A phenylalanine is the aromatic landmark among the leucine- and valine-rich strands of this site on protein-L-isoaspartate O-methyltransferase from flowering plants (Mesangiospermae).

Target sequence: MERYWTGRGISSNKGLVEQLQNYGVIRSKKVAEVMEKLDRGLFVPEGAPAYVDSPMPIGHNATISAPHMHATCLELLEKKLQPGMHALDIGSGTGYLTACFAMMVGLQGRAVGVEHISELVADSVKNVQRSAAAPLLKEGALSLHVGGMVVNCCLTYAGLMYVLPQGEKTVTVVLENSAFGFMPPLVFLD

Starting design, a helical minibinder: DAYRAFLIKLLQILIFLAKEVGDKDAVRRLKSHLRQAQAGDTGIDYSDIKALARRVVTSVFEKF

Predicted complex (target, then binder):
């Protein structure tokens, strides 16, 4: 954690998103809109430097990914995260990325987060309930679940997208780990 | 080799999901693919992996 240097003093969620746009990390209008609406400060511990582009500890030996990692994931998936689509987030943690997926696919779609640490799931529901994504949780387009998974490795994060139009299915996987970076998505097409 | 590391992680996640939904056939077949990927085998049946991924992910959405 302390190896990451974030010498920037961003003080607002809007300022953070504007920085990511200025650096070319966020390129699509939809991703910018979703990340502006979902205030990162609501998903990090009280007193944490929420708007620094760095991962943050969230308890239970887990972290929330850096804002640029969230943005990169959403940009990689943007063309698949269309209204009506289904998205699966394995290792949902704080609920931030799952909530982003839900806002991208909307009330006609579905975003499901799965996390094996039950206390993190409970916290993620509270985070989402106080955020702009609360209506999606209430209506069931966004849901967060405890998975009774036994995992021997520290791979706790993946974005899977499952597209359900007219019998065609696409699985797009974005993997993030606590060390660095994303692996390129592997898309399964018919 | 970044591709092989990615495939290994994907197979591990798919095996986890197959276990969650009780698809024992998918677990068995995905574990076989995982062993091939870990061994550096070049004869991996990607078509089968795609079919299993679709089946398993569909079952996850039905369960949750």

All structures and binding outcomes here are computed estimates, and none has been measured. The binder has 64 residues, so every higher residue number belongs to the target. Its first and third helices face the site, and the starting design serves as the current lead until a trial improves on it.

Q: In the first helix, F6 rests on V173, L175 and L186. In the third, R54 lies against K169 and V57 has no stable partner. What does trial 1 do by combining F6V, R54E and V57Y?

A: It brings a predicted loss, with no reliable bound arrangement. Valine may be too small for the nonpolar patch under F6, but no single substitution can be blamed.

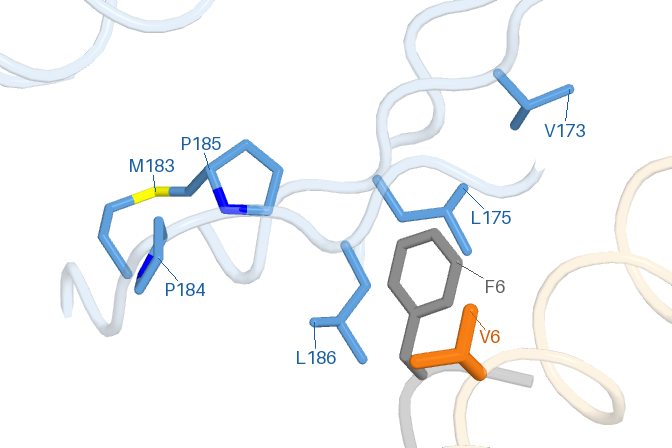
F6V, with the old side chain gray, the new one orange, and target residues including V173, L175 and L186 blue. The close-ups each come from a single predicted structure, whose polar contacts are dashed; only those that persist from model to model count as bonds in the text.

Q: Trial 2 pairs T42D, in a loop without steady target contact, with A53M, where alanine grazes V171. How does it fare?

A: The pair is predicted to be tolerated, with no real change, and is not kept. M53 reaches V171, V173 and F188, while the binder shifts and I13 meets L155. These added contacts bring no evident benefit.

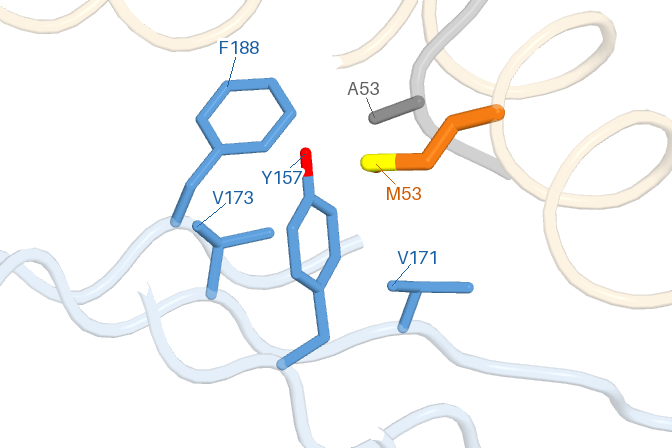
A53M beside target residues Y157, V171, V173 and F188.

Q: F16 touches M149, E20 hydrogen-bonds to the G148 backbone, and R54 leans on K169. What follows from F16V, E20D and R54E in trial 3?

A: A predicted gain follows, and all three enter the current lead. V16 sits against G148, D20 keeps the hydrogen bond and adds G147, and E54 meets Y162 and V171. Shorter side chains may suit the glycine loop, and removing a positive charge beside K169 may also help.

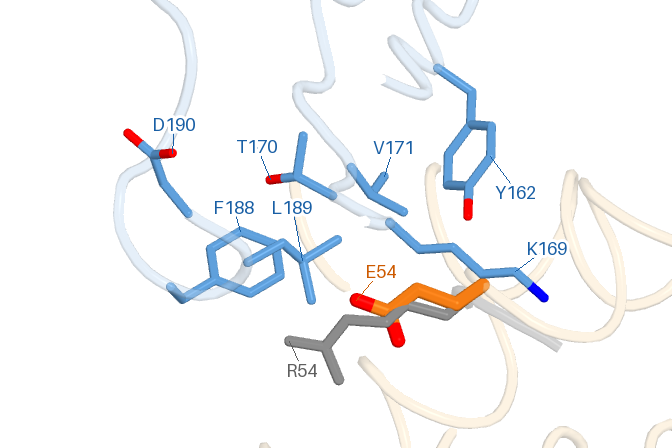
R54E with target residues including Y162, K169, T170 and V171.

Q: Trial 4 tries A2Y and D20T. A2 brushes M183, while D20 touches G147 and bonds to the G148 backbone. What is the result?

A: Predicted binding is about unchanged, so the current lead stands. Y2 only skims P184, T20 retains the hydrogen bond without the G147 contact, and E54 leaves V171. Threonine's hydroxyl can apparently supply the backbone bond.

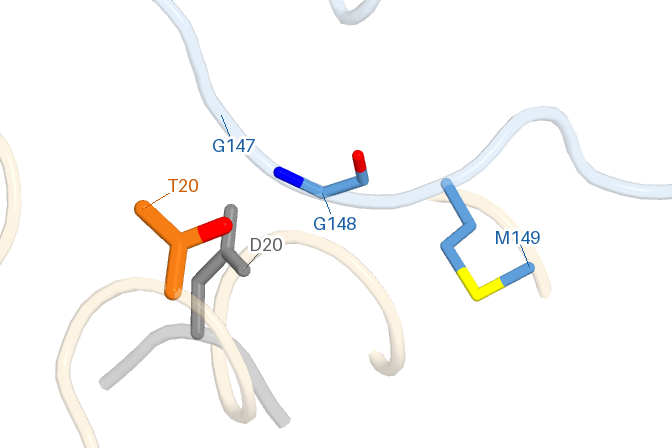
D20T beside target residues G147, G148 and M149.

Q: F6 now covers V173, L175, M183, L186 and F188. F61 contacts H86, A87, L88, R110, V112 and Y162, F64 contacts V112, V114 and H145, and both bond to R110 through their backbones. How do F6N, F61Y and F64H perform in trial 5?

A: They are predicted to be damaging. N6 touches only V187. Y61 gains a hydrogen bond to H86 but gives up A87 and R110, and H64 loses V112. Y3 and L7 also leave F188, and I13 leaves I90. More polar side chains probably cover these greasy surfaces less well.

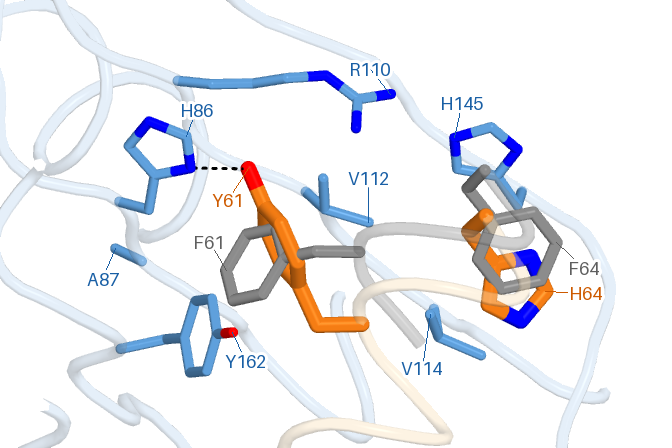
F61Y and F64H with target residues including H86, R110, V112 and H145.

Q: Trial 6 combines A2Y with K19Q. A2 is at the edge of M183, and K19 has no consistent target contact. What happens?

A: The pair is predicted to be advantageous and joins the current lead. Y2 settles on M183, while Q19 stays free. Elsewhere I49 gains L189, E54 gains T170 and V57 gains M161, as V57 and F61 release Y162. A ring against methionine plausibly helps, though its effect cannot be separated from that of K19Q.

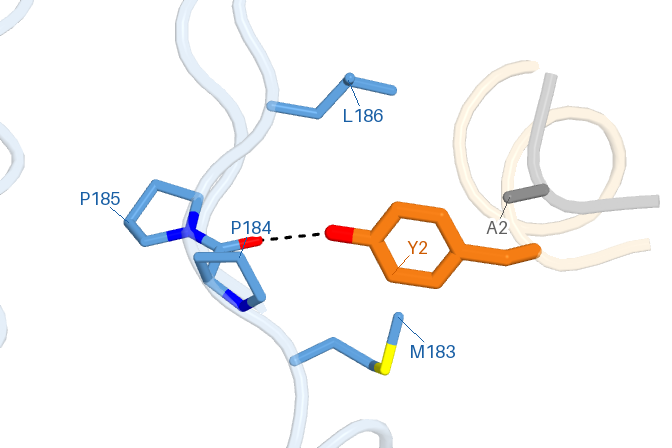
A2Y near target residues M183, P184, P185 and L186.

Q: Y3 lies on F188, and D20 bonds to the G148 backbone. What comes of Y3R and D20K in trial 7?

A: The result is a predicted loss. R3 only grazes L186 and F188, K20 brushes V146 and G147 without the hydrogen bond, and V57 leaves M161. The long, positive side chains seem to replace neither the aromatic packing nor the backbone bond.

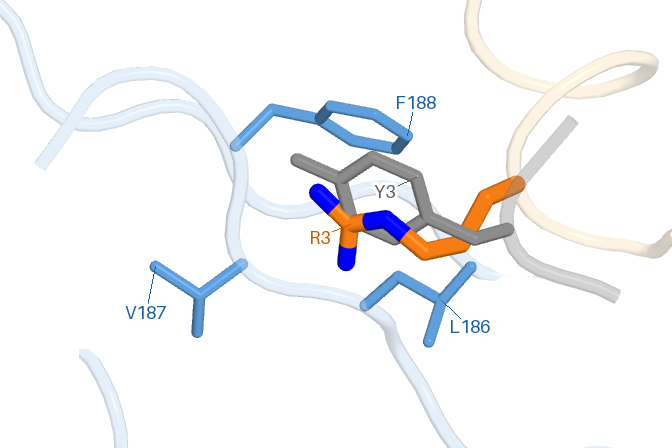
Y3R beside target residues L186, V187 and F188.

Q: Trial 8 introduces L7D, Y46W and A53E. L7 presses on F188, Y46 skims L189, and A53 lightly touches V171 and L189. How does the design respond?

A: It suffers a large predicted loss. D7 and W46 make no lasting contact, although E53 hydrogen-bonds to Y162. The binder moves, bringing D20 onto G147 but taking L10 off F188 and both L10 and I49 off L189. Placing acidic groups by this hydrophobic patch is a likely cost.

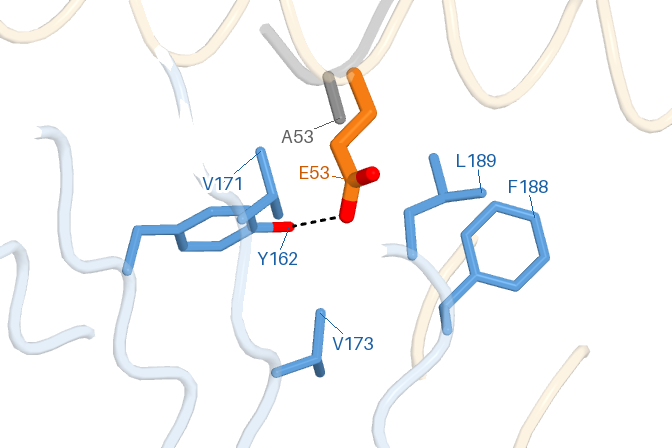
A53E with target residues including Y162, V171, F188 and L189.

Q: In the current lead, F6 rests on L175 and L186, and D20 bonds to G148. What do F6M and D20T do in trial 9?

A: Together they are predicted to be damaging. M6 contacts M183 and L186, and T20 keeps the bond and adds G147. The binder repositions so that L17 gains L88, while Y3 loses F188 and L10 and I49 lose L189. That displacement may outweigh the new contacts.

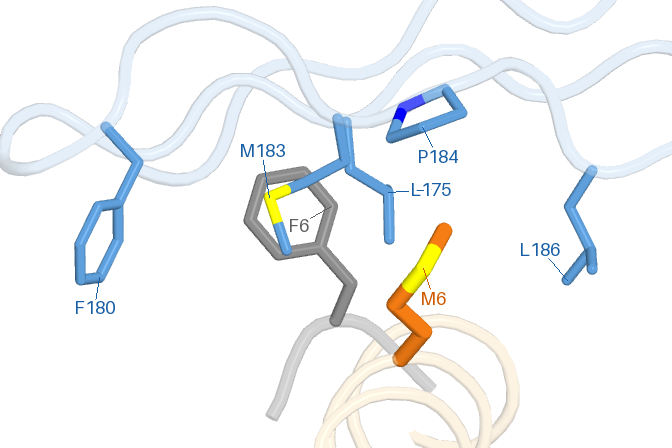
F6M among target residues L175, F180, M183, P184 and L186.

Q: A5 has no regular partner, and K50 just reaches V171 and L189. Where do A5I and K50W take trial 10?

A: They lead to a predicted loss. I5 finds F180, and W50 spreads over V171, F188 and D190. D20, E54 and V57 add contacts too, but L10 loses F188 and L189, and I49 loses L189. The bulky tryptophan may crowd out better-fitting neighbours.

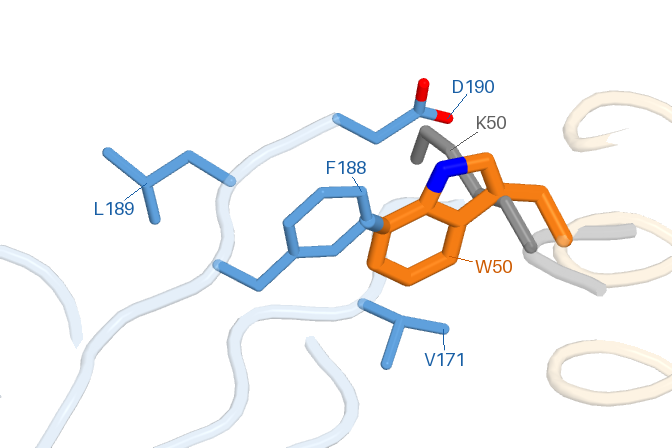
K50W beside target residues V171, F188, L189 and D190.

Q: Trial 11 makes L17Y and D20Q, where L17 sits on I90 and D20 bonds to G148. What is the effect?

A: The pair is predicted to be severely damaging. Y17 touches I90, V114 and G148, and Q20 preserves the hydrogen bond. V57 trades M161 for Y162, and F61 also loses M161. The local contacts do not explain so large a drop, though both side chains may be too big here.

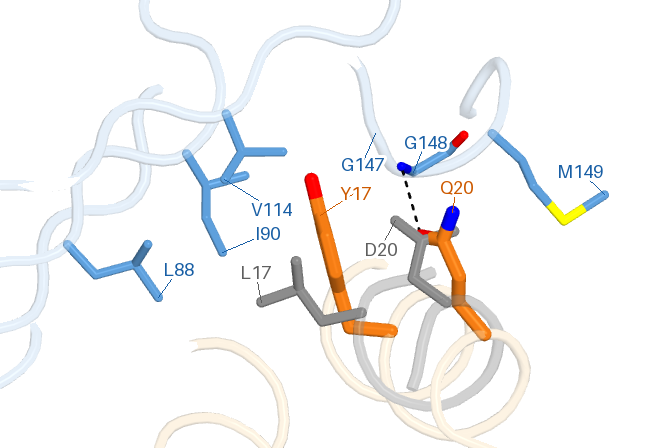
L17Y and D20Q with target residues including I90, V114 and G148.

Q: Y2 contacts M183, I13 contacts I90, and F64 contacts V112 and H145. How does trial 12 fare with Y2I, I13W and F64S?

A: The predicted loss is large, and the binder cannot be placed with confidence. Tryptophan may overfill the space by I90, and serine removes a packing ring, but their shares are unknown.

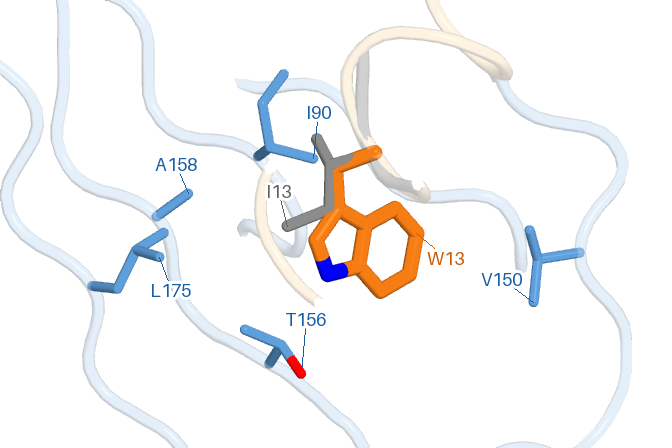
I13W, with the variant laid onto the earlier design's pose, near target residues including I90, V150 and L175.

Q: Trial 13 brings K9Y, T58Q and F61V. K9 now lacks a steady contact, and T58 skims M161 and K169. F61 nestles among H86, A87, L88, V112 and M161, with a backbone bond to R110. What results?

A: A large predicted loss results. V61 retains only V112, Q58 grazes H86 and L164, and E54 leaves T170. Y9 gains C154, L155 and L175, and V16 gains M149, but these probably cannot offset the missing ring at position 61.

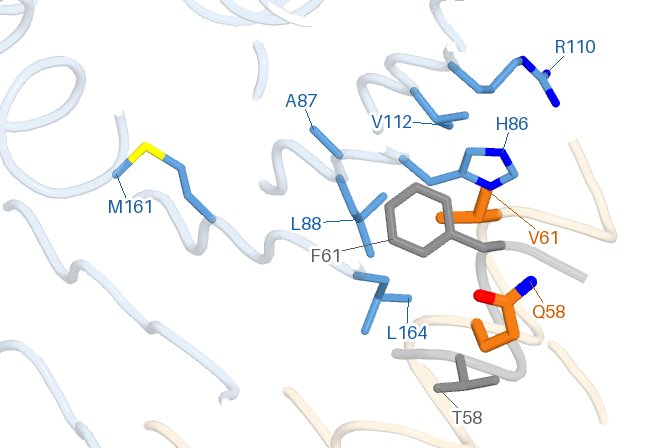
F61V and T58Q with target residues including H86, L88, V112 and L164.

Q: D20 bonds to the G148 backbone, and K50 brushes V171 and L189. What happens with D20T and K50L in trial 14?

A: They are predicted to be highly damaging. T20 keeps the bond and adds G147, while L50 finds no stable partner. The binder shifts, taking Y3 off F188 and L10 and I49 off L189. The same losses accompany D20T in trial 9, so it may contribute despite being tolerated in trial 4.

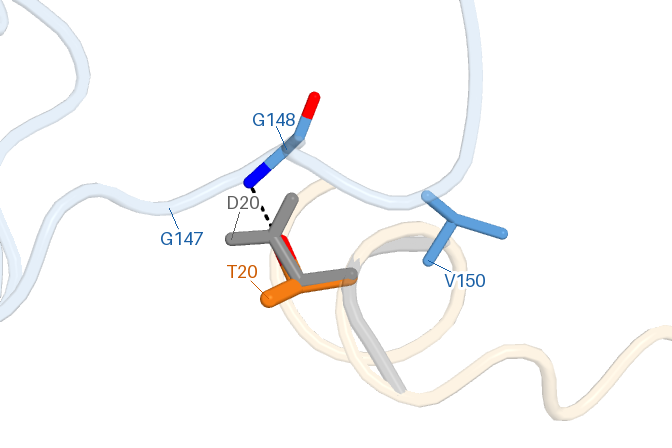
D20T, with the old binder laid onto the new pose, beside target residues G147, G148 and V150.

Q: E54 lies against T170 and V171, and T58 lightly touches M161 and K169. How do E54V and T58E perform in trial 15?

A: They give a predicted gain and pass into the current lead. V54 fits against K169, T170 and V171, E58 makes no steady contact, and F61 releases M161. Compact, nonpolar valine may suit this loop better than glutamate, although E58 could contribute a longer-range attraction to K169.

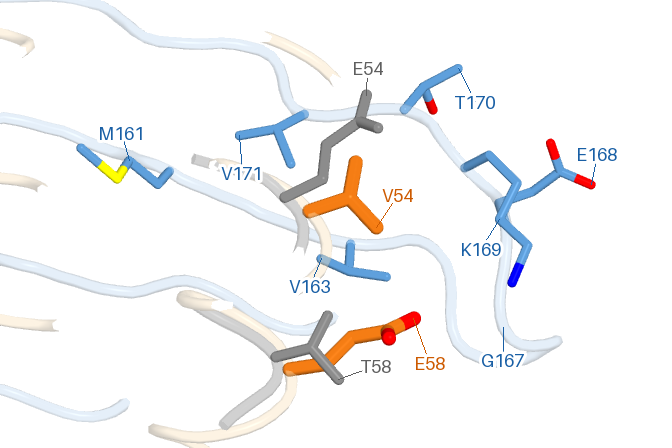
E54V and T58E with target residues including M161, K169, T170 and V171.

This design is the best overall, with a confidently modelled interface and a large predicted gain over the start. It carries A2Y, F16V, K19Q, E20D, R54V and T58E.

Final sequence: DYYRAFLIKLLQILIVLAQDVGDKDAVRRLKSHLRQAQAGDTGIDYSDIKALAVRVVESVFEKF

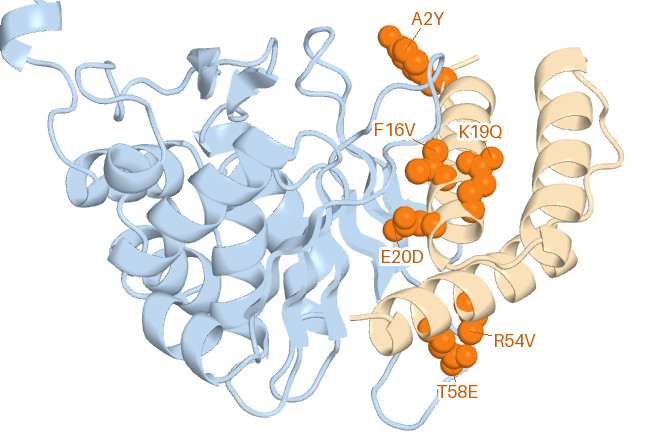
The whole final complex, with the target pale blue, the binder pale orange, and side chains that differ from the start as orange spheres.

Because every trial changes several residues, preferences at single positions remain inferences. The predictions favor a largely hydrophobic binding face. On the first helix, that means aromatic Y3 and F6 around the target's F188 and L186, with L10 against V173, F188 and L189, and medium-sized aliphatic I13 and L17 on I90. Near the G148 loop, they favor short side chains such as V16 and D20. On the third helix, they favor valine at position 54 against K169 to V171, V57 and V60 on L88, and phenylalanine at 61 among H86, L88 and V112, followed by F64 on H145.

The predictions disfavor making these phenylalanines smaller or more polar, putting charge at positions 3 and 7, and adding bulk at 13, 17 or 50. Above all, they favor keeping the packing around F188 and L189 over trading it for new contacts elsewhere.